A nanobody interface on a Burkholderia ubonensis Topo IA-type protein

A single aspartate supplies the only acidic side chain in a site otherwise rich in leucine and valine. This patch of helices and loops belongs to the target, a Topo IA-type catalytic domain-containing protein from Burkholderia ubonensis, of which the sequence may represent one domain. The binder is a 114-residue nanobody. All structures and changes in binding described here come from computation, not measurement.

Target sequence: MCNSEPRLAHTLFSIQREAAVRFRYDPAATLADLHVLYERGLVSYPRTECGYLPDDQFKAAGKLVKALRGVVRVEGAQSFTVNHKFKGPAWNDARVYEHHGISPTPAGTLALVGLSDAQVNLYLLVCEAFLKLFEAPPS

Starting nanobody: QVQLVESGGGLVQAGGSLRLSCAASGSVLNFKNWGWYRQAPGKQRELVAAILRQGIILYADSVKGRFTLSRDNAKNTVYLQMNSLKPEDTAVYYCNVQLKRQYWGQGTQVTVSS

Modelled complex:
Amino acid sequence: MCNSEPRLAHTLFSIQREAAVRFRYDPAATLADLHVLYERGLVSYPRTECGYLPDDQFKAAGKLVKALRGVVRVEGAQSFTVNHKFKGPAWNDARVYEHHGISPTPAGTLALVGLSDAQVNLYLLVCEAFLKLFEAPPS
Amino acid sequence: QVQLVESGGGLVQAGGSLRLSCAASGSVLNFKNWGWYRQAPGKQRELVAAILRQGIILYADSVKGRFTLSRDNAKNTVYLQMNSLKPEDTAVYYCNVQLKRQYWGQGTQVTVSS
Repeated sequence: MCNSEPRLAHTLFSIQREAAVRFRYDPAATLADLHVLYERGLVSYPRTECGYLPDDQFKAAGKLVKALRGVVRVEGAQSFTVNHKFKGPAWNDARVYEHHGISPTPAGTLALVGLSDAQVNLYLLVCEAFLKLFEAPPS
Repeated sequence: QVQLVESGGGLVQAGGSLRLSCAASGSVLNFKNWGWYRQAPGKQRELVAAILRQGIILYADSVKGRFTLSRDNAKNTVYLQMNSLKPEDTAVYYCNVQLKRQYWGQGTQVTVSS
């Protein structure tokens, strides 16, 4: 039997680790750039140890998923199928403490224009983890 | 030195289409953040569409669903396909490339008559 952690949104630690692995970003620089994204209204509060999300945010997530797929469709391809009706284990009020996992917001993404490469790359990591929460297992 | 040349502007009736081109001199590997801006008389220049080096394509709300930005790296060129044109789209359209500094074309006039 294969035991795996549930798919969650990013915590500060997990995105710092992923950014270091994929882009070789320094963790302190990653936090500073996440703060810029937060101040611009693009992502939720980044200093969180929790990857779980409040249940009530799932109701609005379908519209957010549709908006993000239109924007973060990277030139080249998308490699997974998103089902905005799939509510996976990350949506769990009981596991949310002081702050929930780092999520993209429904704010307009035009604010990405003029940001640094590091800031845009971090936004994409947040969106990738969020969208993967909606990757349903094959039926 | 980067030089940008816009083309494809003109006069068109409302509901019509135009395809703008922006050709750049220089290495394709150096052109990753492209943008189309427009400026109507008496107004500030505004962003219309952009493609970021990560491949993300962004549109102003006023043109979403009507305009399509694409890139041909082999020709070092970006295109703006403008469909369902309206008189309020009348402006000079400028191509922009962001490298170590910004480079701008001279602009191409688009006029949409009712």

Numbering is sequential along each chain and follows no antibody scheme. The starting nanobody engages mainly through CDR2, with Arg53 and Gln54 meeting that aspartate, target Asp117, while framework Leu47 rests on target Leu110 and Val113. Each mutant is made from, and compared with, the best design so far, termed the reference.

1. Ile57→Leu alters a CDR2 residue that only grazes target Val71. The prediction is essentially unchanged binding, and the reference stands. Leu57 brushes target Val71 and Arg73, apparently adding little, while binder Arg53 loses its packing against target Asp117.

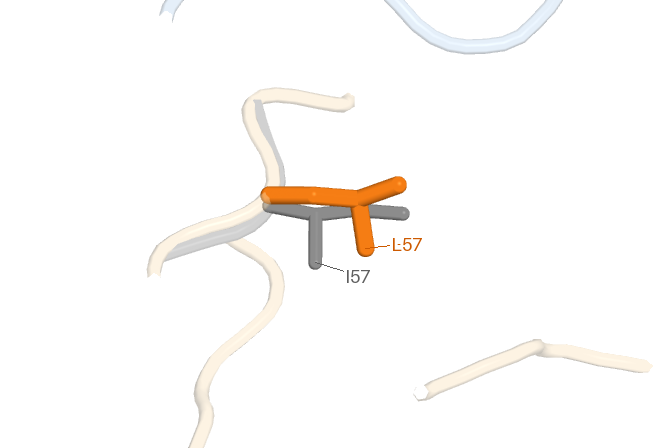
Ile57→Leu, with the old side chain gray and the new orange; target residues, blue elsewhere, are too distant to be drawn. Only one of the repeated predictions is pictured each time, with dashes for its possible hydrogen bonds; the text goes by what most predictions agree on, which may be fewer bonds.

2. Gln54→Ser shortens a CDR2 residue that hydrogen-bonds to target Asp117 and Asn121 and lies against Val120 and Leu124. The mutation sharply reduces predicted binding and is discarded. No reliable pose emerges; serine is probably too short to span these polar and nonpolar partners.

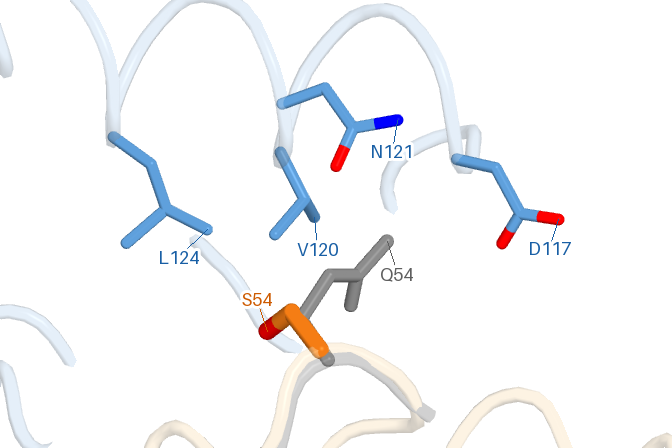
Gln54→Ser beside target Asp117, Val120, Asn121 and Leu124.

3. Leu52→Phe/Leu58→Tyr replaces two CDR2 leucines, the first contacting target Val120 and the second Thr109 and Leu112. The pair appears highly unfavorable to modelled binding and is dropped. The complex cannot be placed with confidence. The rings may crowd the interface, although their effects cannot be separated.

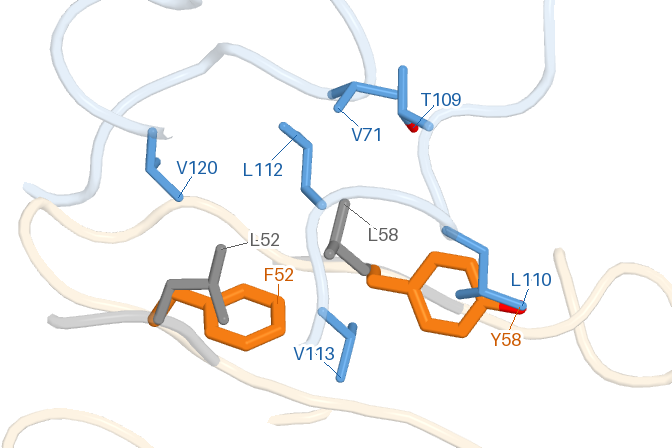
Leu52→Phe/Leu58→Tyr laid onto the earlier pose, near target Thr109, Leu112 and Val120.

4. Leu58→Arg introduces a charge where leucine meets target Thr109 and Leu112. The mutant is predicted to hold the target far less firmly and is set aside. It has no dependable pose, plausibly because a long, charged side chain fits poorly against this largely nonpolar surface.

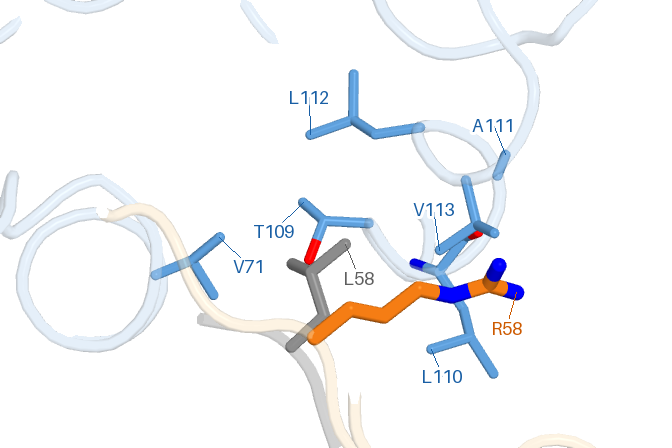
Leu58→Arg laid onto the earlier pose, near target Thr109, Leu110 and Leu112.

5. Leu58→Gly removes the side chain lying against target Thr109 and Leu112. The predicted advantage goes to the mutant, which becomes the reference. Gly58 only skims target Thr109 and Leu110, but binder Leu52 gains target Leu112, binder Ile56 trades target Val71 for Thr109, and the backbone of binder Ile57 hydrogen-bonds to that threonine. Removing bulk seems to let the neighboring residues settle closer.

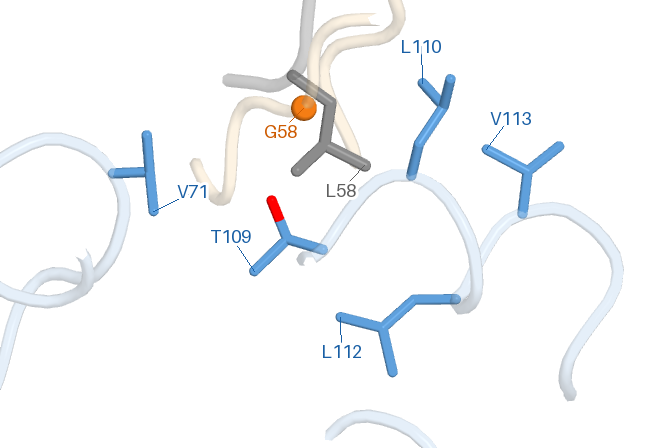
Leu58→Gly beside target Thr109, Leu110 and Leu112.

6. Ile57→Leu recurs, now at a residue whose backbone hydrogen-bonds to target Thr109 and to the backbone of Val71. Predicted binding rises, and the mutation is carried forward. Leu57 keeps both bonds and adds packing against target Val71. The contrast with mutant 1 suggests that Gly58 positions this segment where leucine's shape becomes useful.

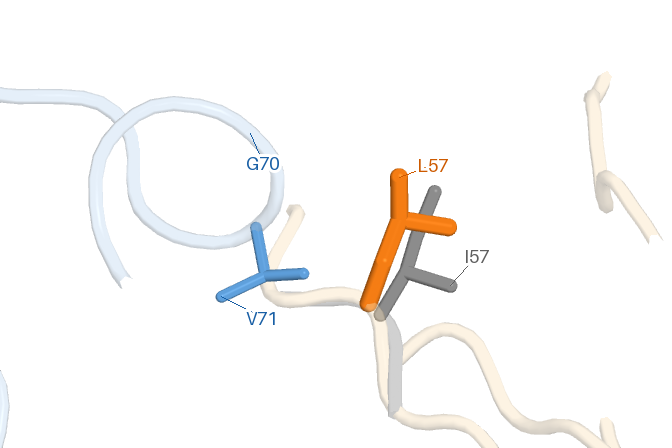
Ile57→Leu beside target Gly70 and Val71.

7. Gly58→Asn adds an amide where glycine lightly touches target Thr109 and Leu110. It greatly weakens computed binding, so glycine stays. Asn58 hydrogen-bonds to target Thr109 and the Leu110 backbone, and presses against both residues and Val113. These contacts presumably fail to repay the cost of fitting and desolvating a polar side chain.

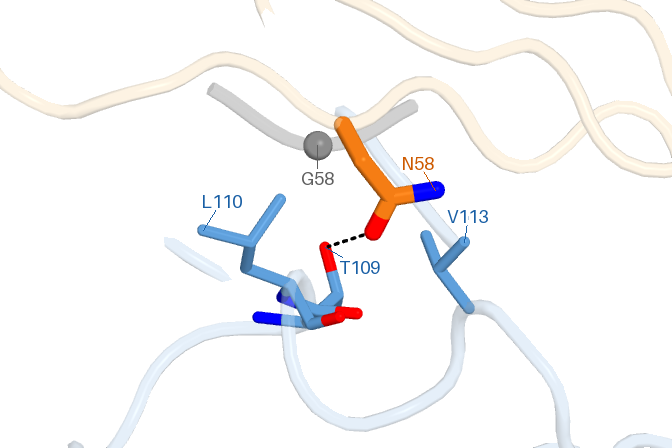
Gly58→Asn beside target Thr109, Leu110 and Val113.

8. Ile56→Leu/Tyr59→Leu changes two CDR2 residues: isoleucine rests on target Thr109, Leu112 and Leu124, while tyrosine grazes Leu110. The combination is unfavorable to predicted binding and is not retained. Leu56 keeps target Leu124 but otherwise shifts to Val72 and Tyr123, and Leu59 remains marginal. The shift may be costly, but neither mutation is tested alone.

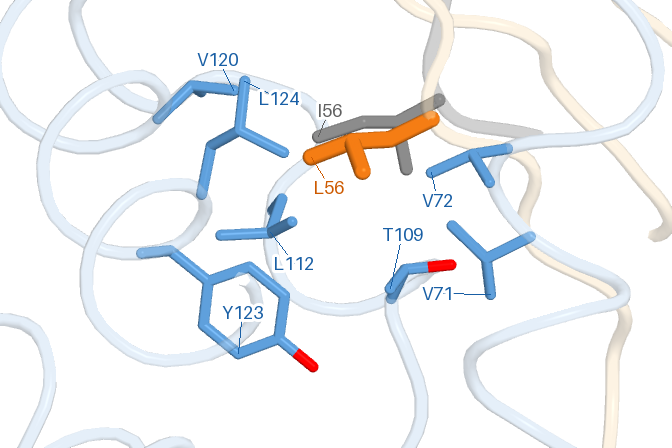
Ile56→Leu among target Val72, Thr109, Leu112, Tyr123 and Leu124.

9. Gln98→Glu puts a negative charge on a CDR3 residue with no persistent target contact. The mutant is expected to hold the target more firmly and becomes the reference. Glu98 just reaches target Gly114, and binder Asn33 gains contact with target Val113. These small changes do not clearly explain the gain.

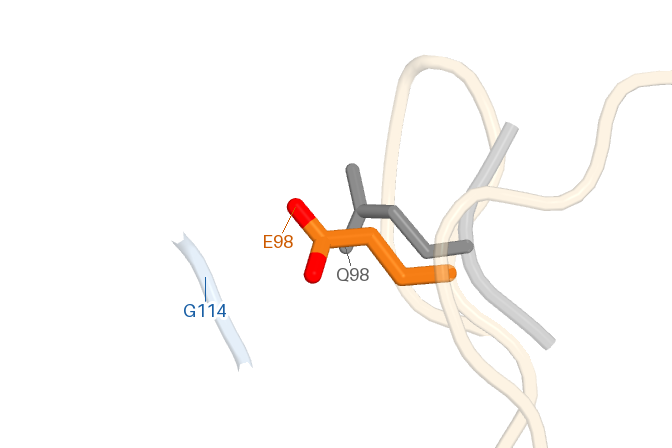
Gln98→Glu beside target Gly114.

10. Gly58→Val places a branched, nonpolar group where glycine skims target Thr109 and Leu110. The reference has the advantage in predicted binding and is kept. Val58 contacts target Thr109, Leu110 and Val113, but binder Leu47 loses the latter two and binder Asn33 loses the last. Valine seems to gain its contacts at its neighbors' expense.

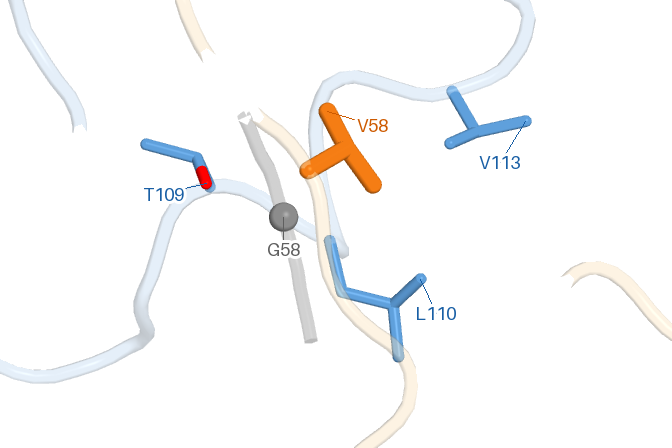
Gly58→Val beside target Thr109, Leu110 and Val113.

11. Leu52→Gly deletes a side chain seated on target Leu112 and Val120. Predicted binding falls steeply, and leucine is retained. No trustworthy pose remains, suggesting that this leucine is a hydrophobic anchor and that the benefit of glycine at position 58 is local.

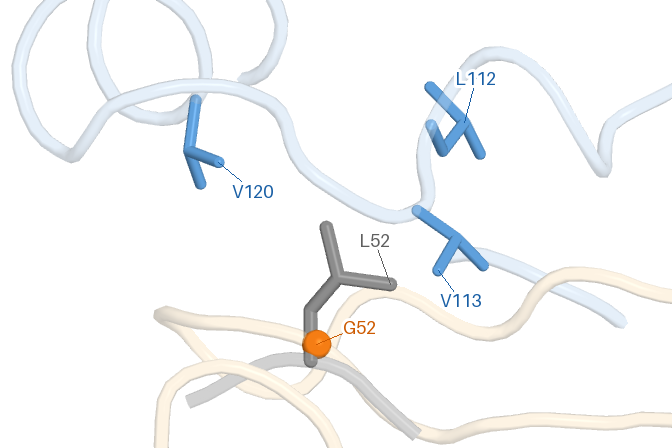
Leu52→Gly beside target Leu112, Val113 and Val120.

12. Phe31→Pro/Ile56→Val alters a CDR1 residue lacking stable target contact and trims the isoleucine on target Thr109, Leu112 and Leu124. The pair improves computed binding and is carried forward. Val56 retains target Thr109 and Leu124, and Pro31 makes no lasting contact. Binder Arg53 regains packing against target Asp117, while binder Asn33 loses target Val113. A stiffer CDR1 or a better-fitting CDR2 could be responsible.

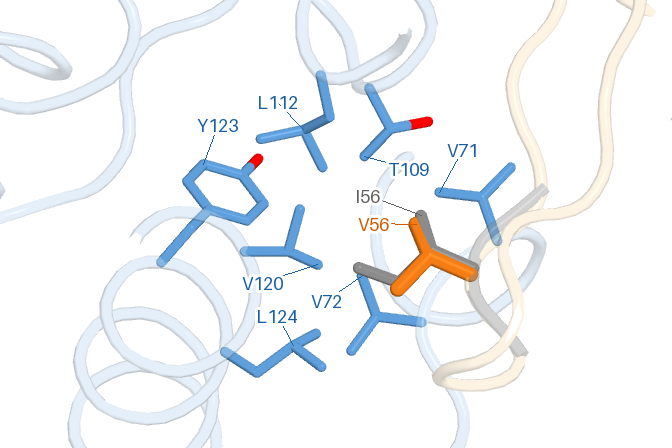
Ile56→Val among target Thr109, Leu112 and Leu124.

13. Arg53→Thr replaces the residue that lies against target Asp117 and forms a salt bridge with it. The mutation appears strongly unfavorable to predicted binding and is rejected. Thr53 scarcely reaches target Asp117 and Val120. Binder Gln54 and Lys32 lose their hydrogen bonds to target Asp117 and the Leu115 backbone, respectively, and binder Leu52 slips from target Val120 to Val113. The salt bridge probably organizes the surrounding contacts.

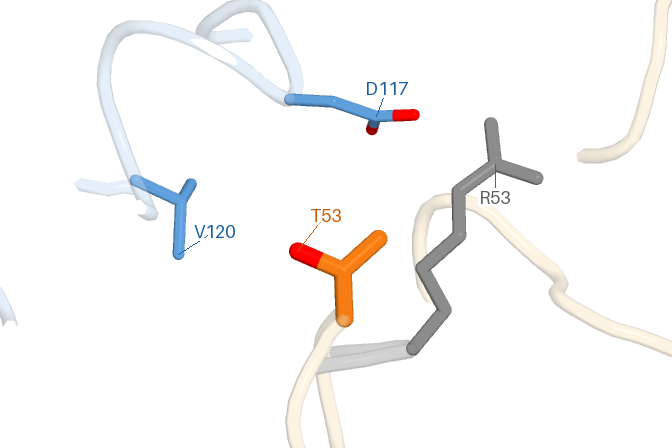
Arg53→Thr beside target Asp117 and Val120.

14. Gly58→Tyr installs an aromatic ring where glycine brushes target Thr109 and Leu110. The modelled binder holds the target much less firmly, and the reference stands. No credible pose is found, most likely because the ring has no room.

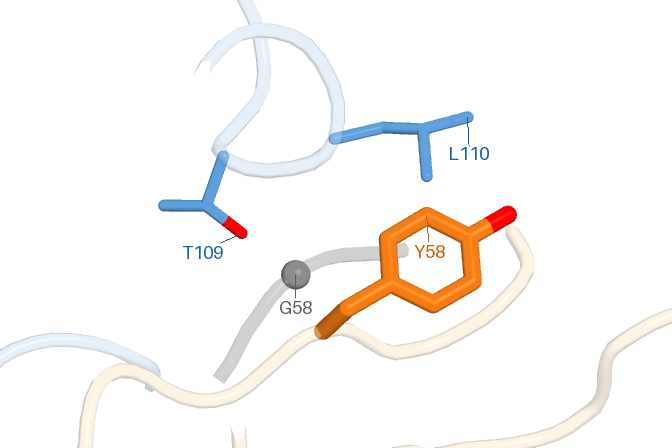
Gly58→Tyr beside target Thr109 and Leu110.

15. Gly58→Asn returns in a reference that now carries Pro31, Val56 and Glu98, with glycine still grazing target Thr109 and Leu110. Predicted binding favors the reference by a wide margin, so it remains. Asn58 again hydrogen-bonds to target Thr109 and contacts Leu110 and Val113, and binder Leu52 also reaches that valine. The repeated penalty points to a local cause.

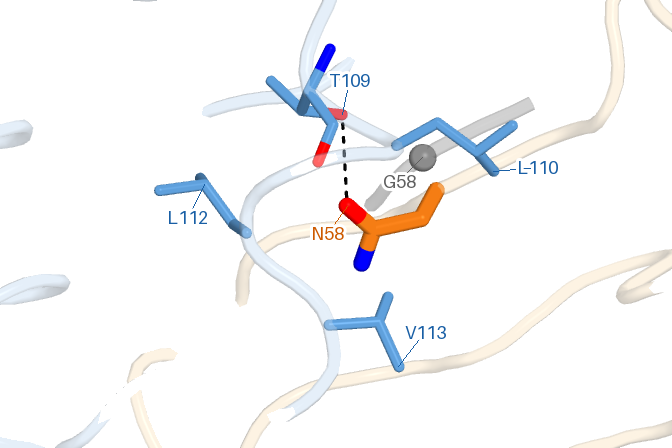
Gly58→Asn beside target Thr109, Leu110, Leu112 and Val113.

16. Val56→Pro/Tyr59→Asn replaces the valine on target Thr109 and Leu124 and the tyrosine that now rests on target Val71. Computed binding declines, and the pair is dropped. Pro56 meets target Leu112 and Leu124, while Asn59 only brushes Leu110. Binder Leu57 loses its backbone bond and packing with target Val71, and binder Arg53 its packing with target Asp117. Proline may distort the backbone, although losing tyrosine could matter as much.

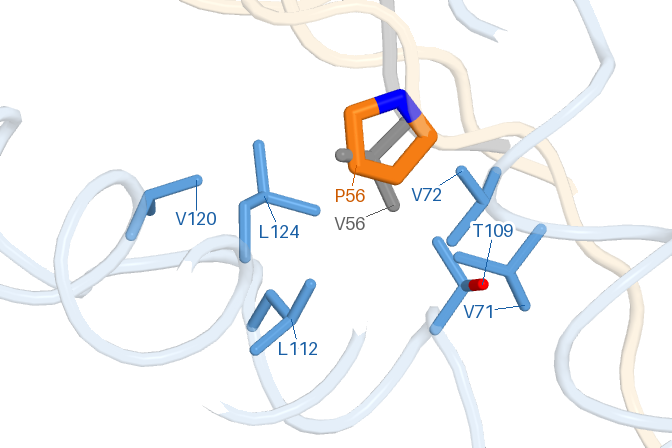
Val56→Pro among target Val71, Thr109, Leu112 and Leu124.

17. Gly58→Thr adds a small hydroxyl-bearing side chain where glycine skims target Thr109 and Leu110. It reduces predicted binding and is not adopted. Thr58 lies against target Thr109 and hydrogen-bonds to it and to the backbones of both target residues. Again, the new bonds seem worth less than the close approach glycine permits.

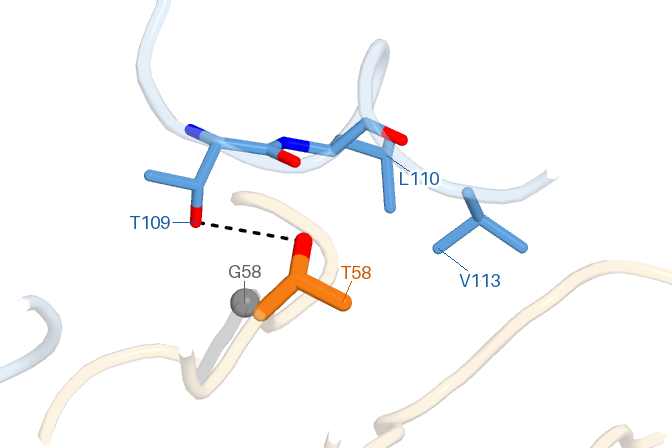
Gly58→Thr beside target Thr109, Leu110 and Val113.

The best design is mutant 12, which carries Phe31→Pro/Ile56→Val/Ile57→Leu/Leu58→Gly/Gln98→Glu. It is predicted to bind far better than the starting nanobody, and its interface is modelled with confidence.

Final nanobody: QVQLVESGGGLVQAGGSLRLSCAASGSVLNPKNWGWYRQAPGKQRELVAAILRQGVLGYADSVKGRFTLSRDNAKNTVYLQMNSLKPEDTAVYYCNVELKRQYWGQGTQVTVSS

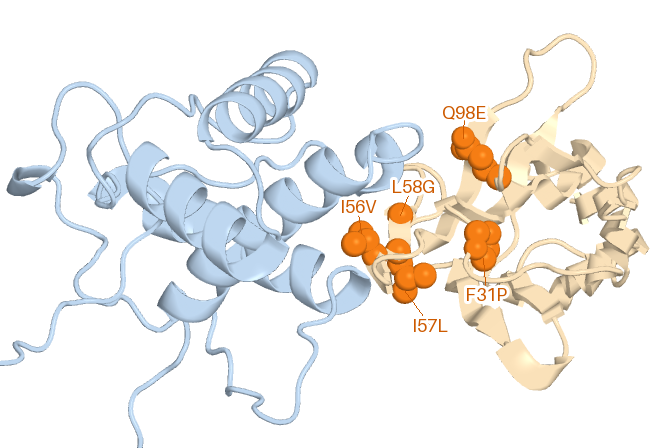
The final complex, with the target pale blue, the binder pale orange and side chains that differ from the start as orange spheres.

Against this target, the predictions favor an interface carried by CDR2. At its polar end, they favor a long cationic side chain at binder position 53 to pair with target Asp117, and glutamine at 54 to bond with the same aspartate while covering Val120 and Leu124. Elsewhere they favor moderate aliphatic side chains: Leu52 on target Leu112 and Val120, Val56 on target Thr109 and Leu124, and Leu57 on target Val71, with its backbone bonded to that valine and Thr109. Support comes from binder Lys32 at the target Leu115 backbone, Leu47 on target Leu110 and Val113, and Tyr59 on target Val71. Binder Glu98 is favored for unclear reasons, and Pro31 is assessed only together with Val56.

The predictions disfavor shortening binder residues 52, 53 or 54, as well as both paired replacements tried at 56 and 59. At position 58 they prefer glycine to every side chain tried, even those that add hydrogen bonds, probably because the empty space lets the rest of CDR2 reach the target.